Fitting a nanobody to a fructose transporter subunit

How does a binder grip a mostly helical surface where small alanines and a flexible methionine lie among tyrosines and charged side chains? It has to cover the nonpolar groups closely while leaving the polar ones with partners or water. That was the problem posed by a site on the PTS fructose transporter subunit IIBC from Erysipelotrichaceae. Every structure and binding change here was computed, not measured in the lab.

The target sequence was: MFVVGITACPTGIAHTYMAQEALESECKKRGYEYHFETQGSIGIENELSEEDIERADMIILAVSIQIEEEERFEGKDIYYGNVDEAISYPERVVDKALQHYNLK

The starting nanobody was: QVQLVESGGGLVQPRGSLRLSCAASGFTGVFRFMSWYRQAPGKEREMVSTIDSDGSYINYSDSVKGRFTISRDNAKNTVYLHMNSLKPEDTAVYYCNAYQKGLYPWGQGTQVTVSS

Co-folded model of the target and the binder:
């Protein structure tokens, strides 16, 4: 299982990093391979490659704003999550993503 | 193993004050962010306040602005929440959380009850 995504919060830089860490920690607990990009006031960090997006089993966008370079995801099936939910309930976000993709 | 332990919860009268503490153990560095969250009965956990390592970034939820103050003591690896002008709506389990790259621990929570 390879999970990729983006966390982004325009006014809460702490929330961006906290959401990223929460989702990464949850994927690690499940034994998933993962790559989460952040977008914030300092720009894009840990950027997803085209290869990452193409080979991913799930794409989770836990964002509260329109992201930069959105065209990378054109034609892709995406689970849209919430930043605050990812921080407090990362297991729930991953479970909802699995439901979205009909995965177990 | 990193652990966060909250203390200072209890029963308090409306318009009263209370100070919560959260001490980190098993970590020798300085957490980039430390936060307080709370969960009232029948509600989802919500952010209360976040503070960065040197106090230059502080955020409060709108419901607590002007009443609560977050602070930290890095020498003790401890974050505080000074709560003033308490209301029955502030009744909740208060959770401590910390962030560092690769670490995202939660405490077990401390109950705050504001009597009506």
């Amino acid at each position: 299982m390879f999970v990729v995504g983006i966390t982004a919060c325009p006014t809460g830089i702490a929330h961006t990093y906290m959401a990223q860490e929460a989702l990464e920690s949850e994927c690690k607990k499940r034994g998933y391979e993962y790559h989460f990009e952040t977008q914030g006031s300092i720009g894009i960090e840990n950027e997803l490659s085209e290869e990452d997006i193409e080979r991913a089993d799930m794409i989770i966008l836990a964002v509260s704003i329109q992201i930069e370079e959105e065209e990378r995801f054109e034609g892709k099936d995406i689970y849209y999550g919430n930043v605050d939910e990812a921080i407090s309930y990362p297991e729930r976000v991953v479970d909802k993503a699995l439901q979205h993709y009909n995965l177990k | 193993q990193v652990q966060l332990v909250e203390s200072g919860g209890g029963l308090v009268q409306p318009r009263g004050s209370l100070r919560l503490s959260c001490a980190a153990s098993g970590f020798t560095g300085v957490f980039r962010f430390m936060s307080w969250y709370r969960q009232a009965p029948g509600k989802e956990r919500e952010m209360v306040s976040t503070i960065d390592s040197d106090g230059s970034y502080i955020n409060y939820s709108d419901s607590v602005k002007g009443r609560f103050t977050i602070s930290r003591d890095n020498a003790k690896n401890t974050v505080y929440l000074h709560m003033n002008s308490l209301k029955p709506e502030d009744t909740a389990v208060y959770y401590c959380n910390a962030y560092q790259k690769g670490l995202y621990p939660w405490g077990q929570g401390t109950q705050v009850t504001v009597s009506s």

Numbering runs sequentially along each chain, without an antibody scheme. A script chose the mutations, all in the binder, and applied them to the running best, initially the starting design.

We begin with R32I in CDR1, where the arginine lay against target Y17. The prediction was impaired binding, and the starting design stayed. The variant could not be placed reliably, but a short, branched isoleucine may have lacked the reach to cover that ring.

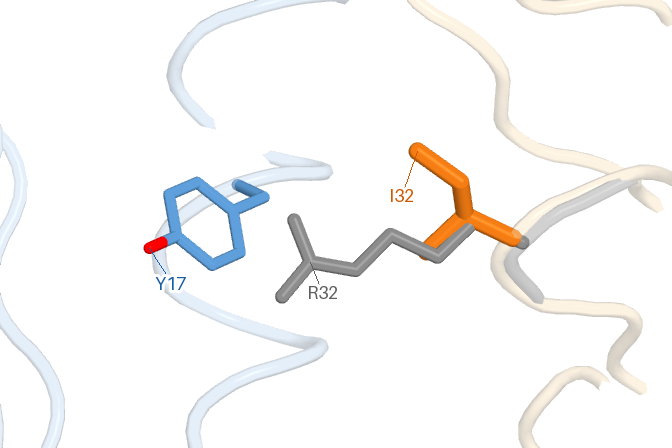
R32I is shown beside target Y17, with the old side chain gray, the new one orange and the target's residues blue. Throughout, dashed lines are the polar contacts of just the one model drawn; the text goes by what most predictions agree on, which may be fewer bonds.

Y57F removed the hydroxyl from a CDR2 tyrosine that touched target A14. In its presence, modelled binding appeared diminished, and it was dropped. No dependable arrangement emerged, though keeping the ring was apparently not enough, suggesting a role for the hydroxyl.

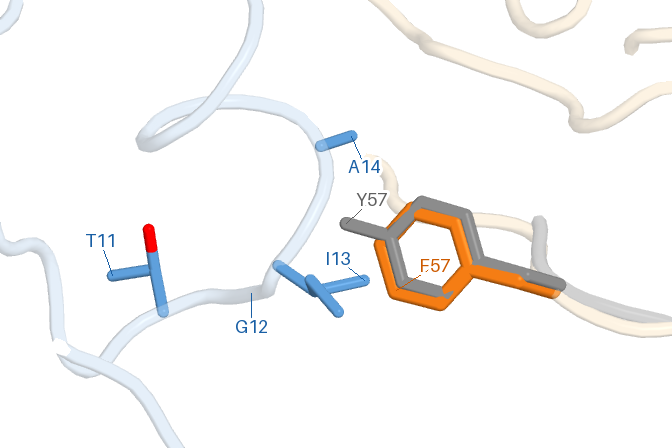
Y57F is shown with target T11, G12, I13 and A14.

Y99T shortened a CDR3 residue that spanned target Y17, M18 and E21. With it, the binder ranked above the running best in predicted binding, and T99 was carried forward. Threonine kept target M18 and E21 but gave up Y17, so the contacts alone did not explain the gain.

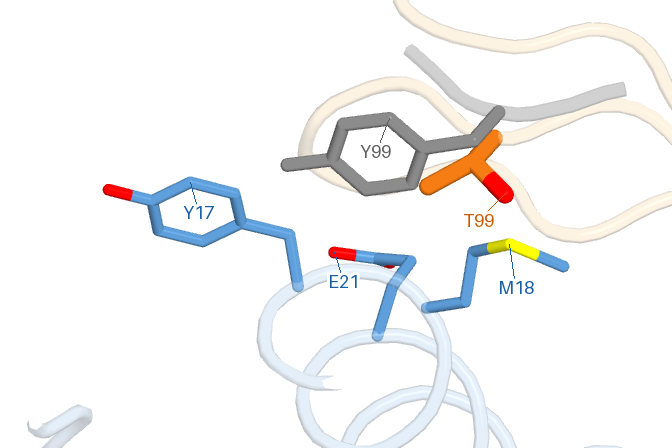
Y99T is shown with target Y17, M18 and E21.

F33Y added a hydroxyl to the CDR1 ring that now rested against target A14, Y17 and M18. The binder's hold was predicted to loosen greatly, so F33 stayed. Its placement was uncertain; perhaps, in this setting, the hydroxyl lacked a polar partner.

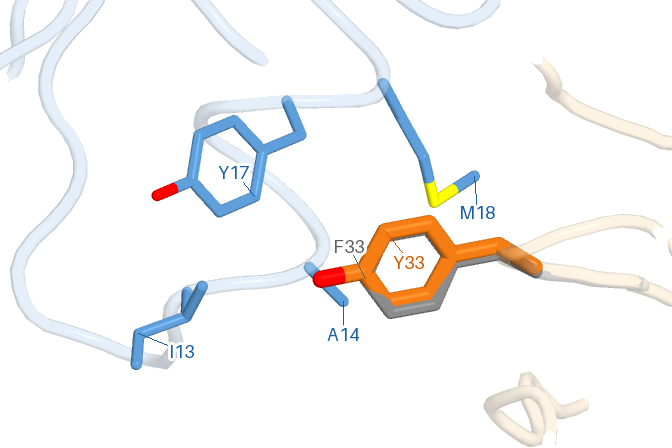
F33Y is laid onto the earlier design's pose, beside target I13, A14, Y17 and M18.

Y104L replaced a CDR3 tyrosine that touched target M18, E21 and A22 and hydrogen-bonded to the backbone of target I87. In computed binding it was a step backward, and it was set aside. There was no trustworthy pose, but leucine's side chain cannot make that bond, which may have mattered in this background.

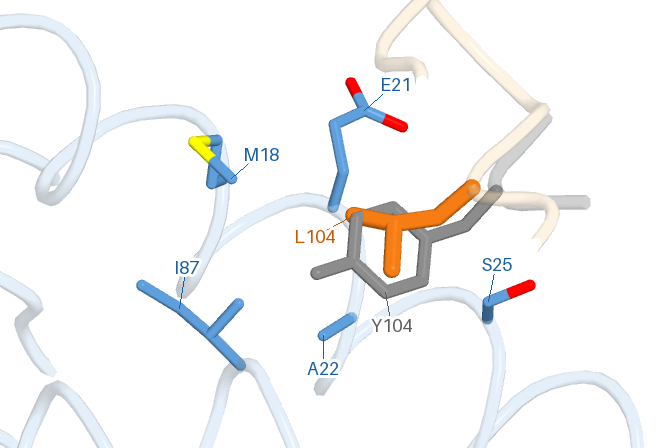
Y104L is shown with target M18, E21, A22 and I87.

S53K+G55R+T99Y changed two CDR2 residues with no lasting target contact, along with the threonine against target M18 and E21. The calculation returned impaired binding, leaving the running best unchanged. Binder Y99 regained target Y17 and binder R45 reached target S88, while the new positive charges found no steady partner. The added contacts did not account for the loss.

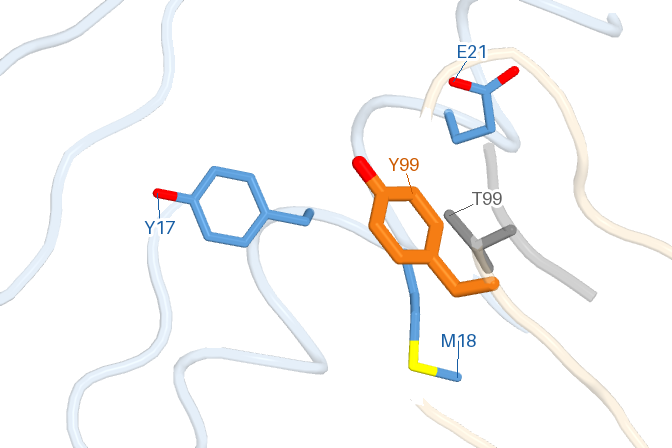
T99Y is shown with target Y17, M18 and E21.

T50L altered a CDR2 threonine that only grazed target M18. Predicted binding appeared unaffected, so T50 remained. Leucine settled against that methionine, a reasonable nonpolar pairing that brought no evident benefit here.

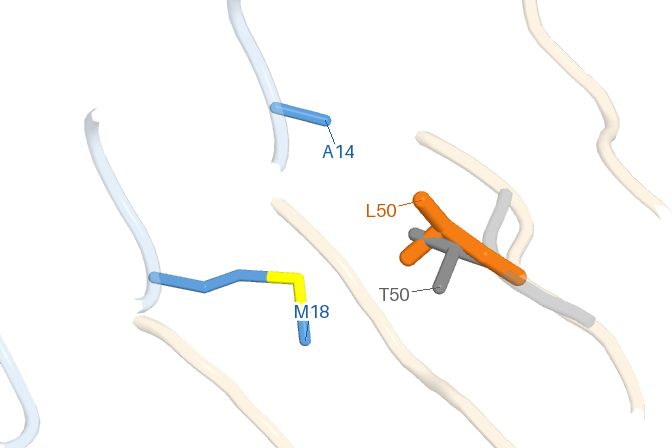
T50L is shown with target A14 and M18.

G102R gave a side chain to the CDR3 glycine whose backbone hydrogen-bonded to target E21. The variant ranked far below the running best as a predicted binder and was discarded. It had no convincing placement. Although arginine can pair with glutamate, the loop may have depended on glycine's small size or backbone freedom.

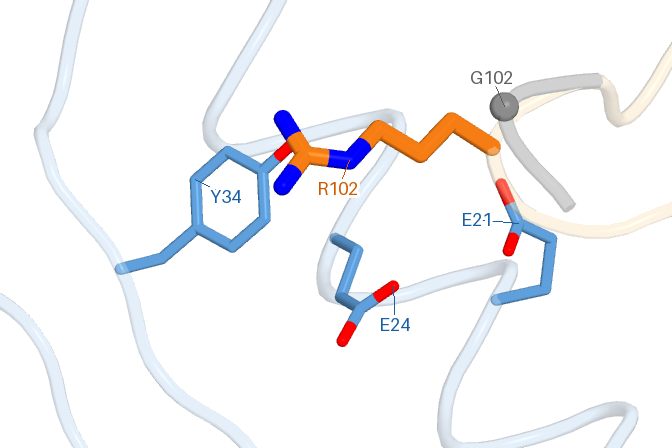
G102R is laid onto the earlier design's pose, beside target E21, E24 and Y34.

S35T+T50Y+Y104W enlarged residues in all three CDRs. The first two had brushed target M18, while binder Y104 had met target M18, E21, A22 and the I87 backbone. The hold was expected to loosen sharply, and none was kept. Crowding around the methionine was plausible, but without a reliable structure or separate tests, no mutation could be singled out.

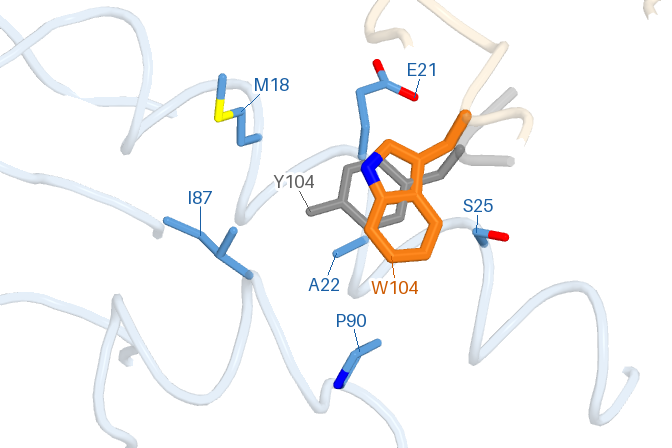
Y104W is shown with target M18, E21, A22 and I87.

F33L+G102E+L103E changed the ring against target A14, Y17 and M18, plus two CDR3 residues whose backbones bonded to target E21. For predicted binding this was a long step backward, and it was rejected. The geometry was unresolved, though the new glutamates might have repelled target E21.

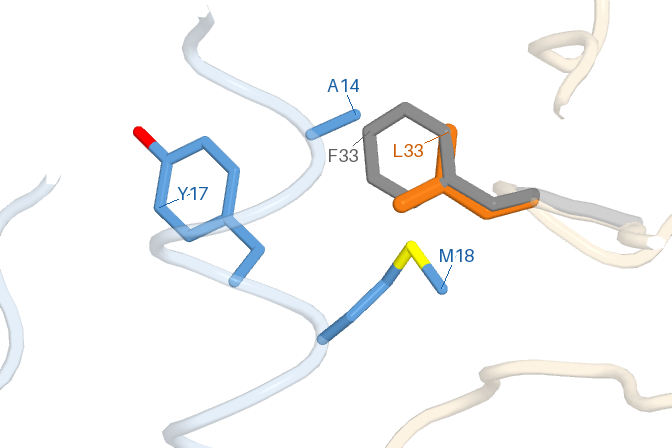
F33L is laid onto the earlier design's pose, beside target A14, Y17 and M18.

F33G removed the side chain covering target A14, Y17 and M18 altogether. The model reported severely impaired binding, and F33 stayed. No credible complex emerged; glycine presumably left that nonpolar patch uncovered.

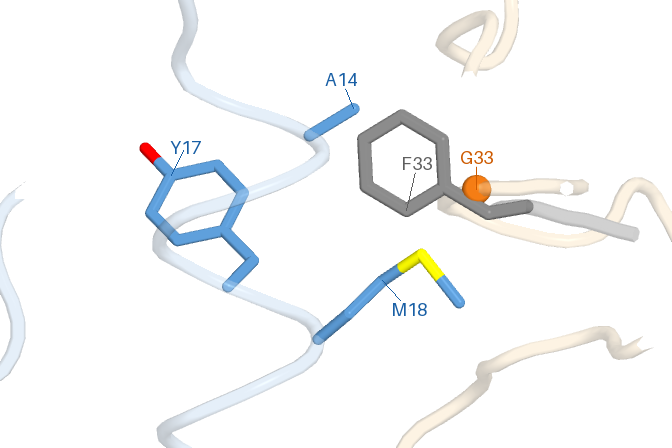
F33G is shown with target A14, Y17 and M18.

F33L, now alone, put leucine in place of the ring on those same target residues. Modelled binding appeared greatly diminished, and the running best stood. Again the binder could not be placed with confidence. Nonpolar character was apparently insufficient, pointing to a need for aromatic size or flatness.

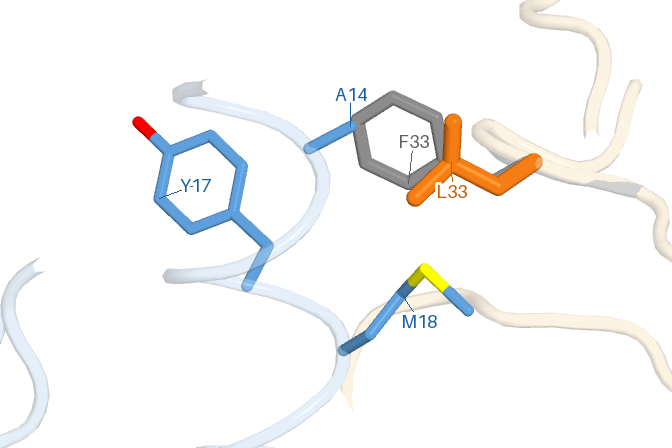
F33L is shown with target A14, Y17 and M18.

F33Y+T99Y+Y104L changed three residues surrounding target M18. Binder F33 had also touched target A14 and Y17, binder T99 target E21, and binder Y104 target E21, A22 and the I87 backbone. With this combination, the binder ranked far above the running best in predicted binding, and all three mutations were carried forward.

Binder Y33 now kept just target A14, while binder Y99 covered target Y17, M18 and E21. Binder L104 retained target M18, E21 and A22 without the hydrogen bond. In the framework, R45 gained target S88 and W106 gained target I87, although Y57 in CDR2 left target A14. Each mutation had previously appeared in a losing variant, so their effects seemed interdependent, perhaps because together they let the binder sit differently.

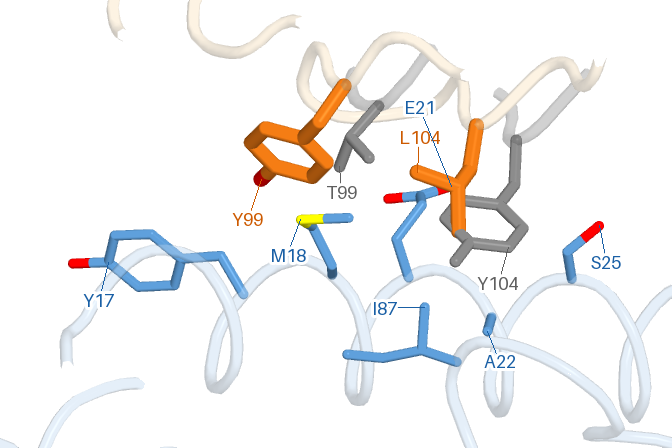
Y104L and T99Y are shown with target Y17, M18, E21, A22 and I87.

Y33L+D52S+L104Y replaced the ring on target A14, a CDR2 aspartate without a steady target partner, and the leucine on target M18, E21 and A22. The computed hold loosened greatly, and the variant was dropped. Its pose was unreliable. Losing the ring at binder position 33 fitted the earlier losses, but was not isolated here.

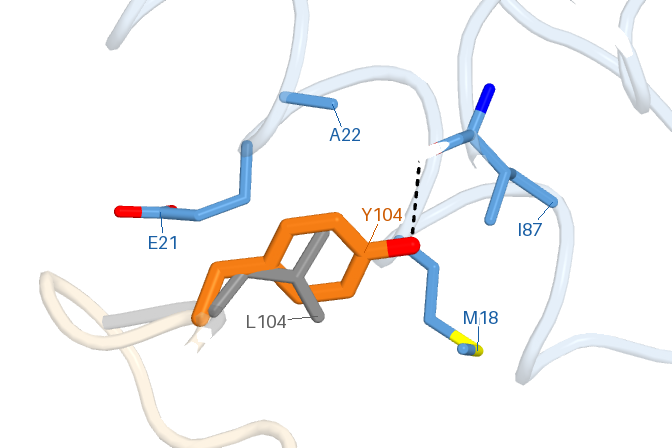
L104Y is shown with target M18, E21, A22 and I87.

Y33L+Q100D+L104Y repeated the mutations at those two contact positions and changed a CDR3 glutamine that skimmed target E21. In predicted binding it was a large step backward, and nothing was retained. With no dependable structure, repulsion from target E21 remained a guess, and the two shared mutations might have sufficed.

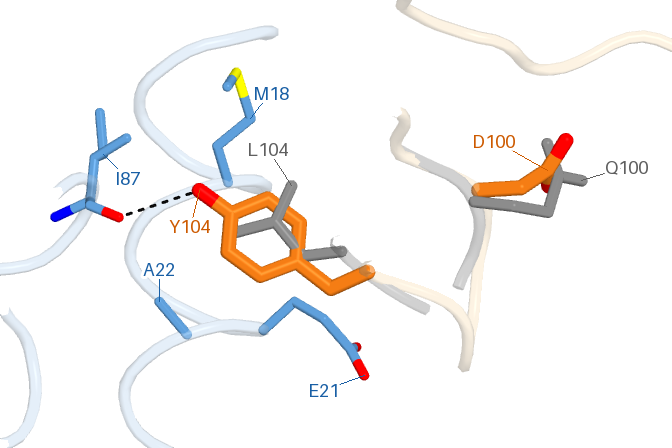
L104Y and Q100D are shown with target M18, E21, A22 and I87.

G102Y put a ring on the glycine whose backbone bonded to target E21. The prediction was impaired binding, so glycine stayed. The backbone bond survived, and binder Q39 gained a hydrogen bond to target Y89. These contacts did not explain the loss, though the loop may again have preferred glycine's flexibility.

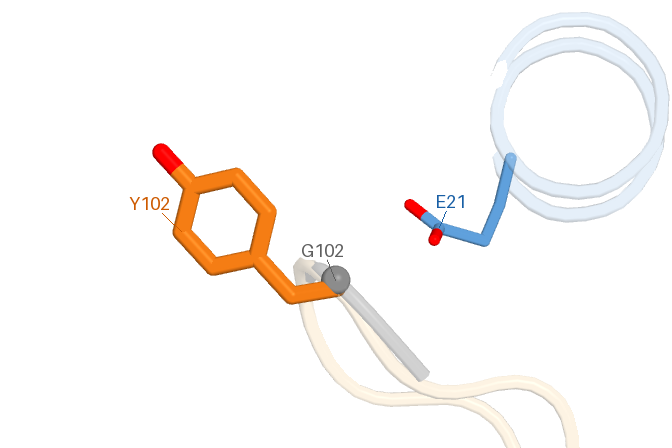
G102Y is shown with target E21.

L104I moved the branch point of the side chain lying against target M18, E21 and A22. In its presence, computed binding appeared sharply diminished, and leucine was kept. No reliable placement was found. Since the two residues are isomers, shape probably mattered, with branching next to the backbone fitting poorly.

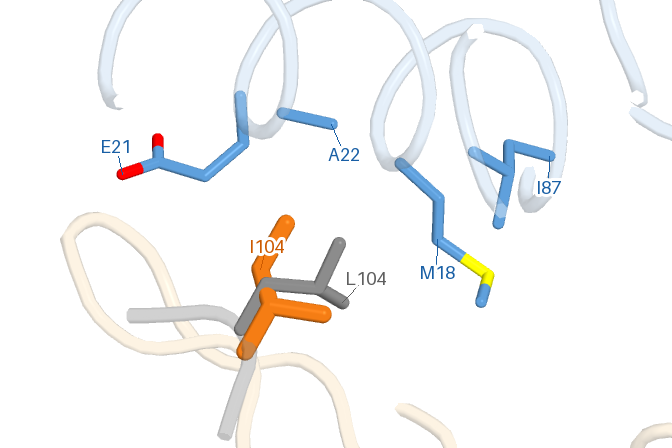
L104I is shown with target M18, E21, A22 and I87.

T50L returned to the CDR2 threonine, which now lightly touched target A14 and H15. With it, the binder ranked above the running best in predicted binding, and the mutation was kept. Leucine rested against target A14, whereas in the earlier, neutral variant it had met target M18. The intervening mutations may have positioned it to cover the alanine's methyl group.

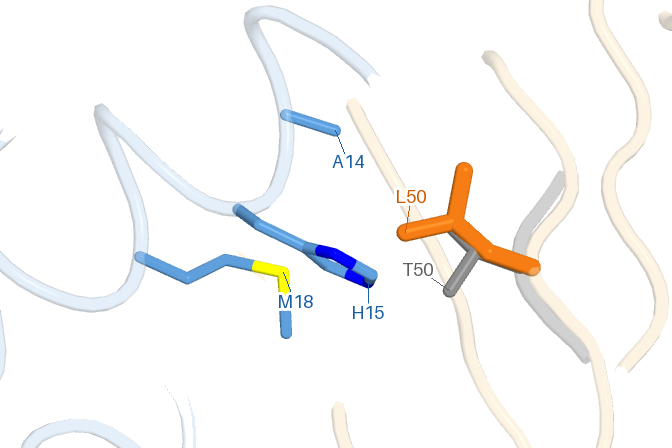
T50L is shown with target A14, H15 and M18.

That variant was the best overall. It differed from the start by F33Y+T50L+Y104L and was predicted to bind far better, with a confidently modelled interface.

Its sequence was: QVQLVESGGGLVQPRGSLRLSCAASGFTGVFRYMSWYRQAPGKEREMVSLIDSDGSYINYSDSVKGRFTISRDNAKNTVYLHMNSLKPEDTAVYYCNAYQKGLLPWGQGTQVTVSS

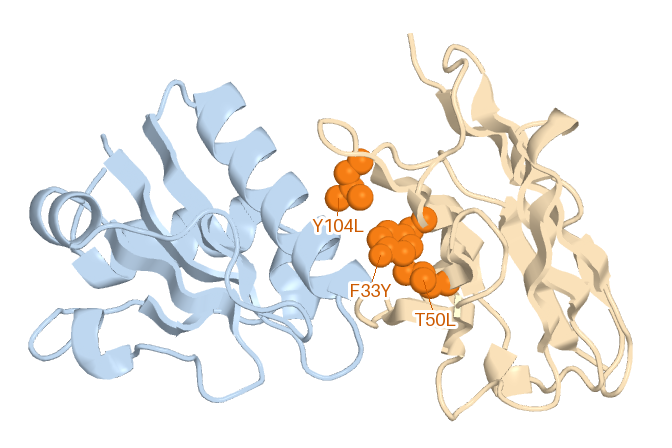
The final complex is shown with the target pale blue, the binder pale orange and the side chains changed by F33Y+T50L+Y104L as orange spheres.

So what did this target want? The predictions favored an aromatic residue at binder position 33 and leucine at 50 against target A14, tyrosine at 99 across target Y17, M18 and E21, and leucine at 104 against target M18 and A22. Binder Y33, Y99 and L104 were favored as a set.

Around them, the predictions favored keeping binder R32 against target Y17, binder Y57 hydrogen-bonded to the target T11 backbone, and binder G102, whose backbone joined that of L103 in bonding to target E21. The framework, never varied, also supplied contacts: Y37 with target M18, M47 with target H15, W106 with target I87, R45 with target S88 and Y89, and a salt bridge from E44 to target R92.

In the binder, the predictions argued against losing the ring at 33, removing the hydroxyl at 57, adding bulk at 102, or placing isoleucine at 32 or 104. They also favored giving a discarded mutation another try once its neighbors had changed.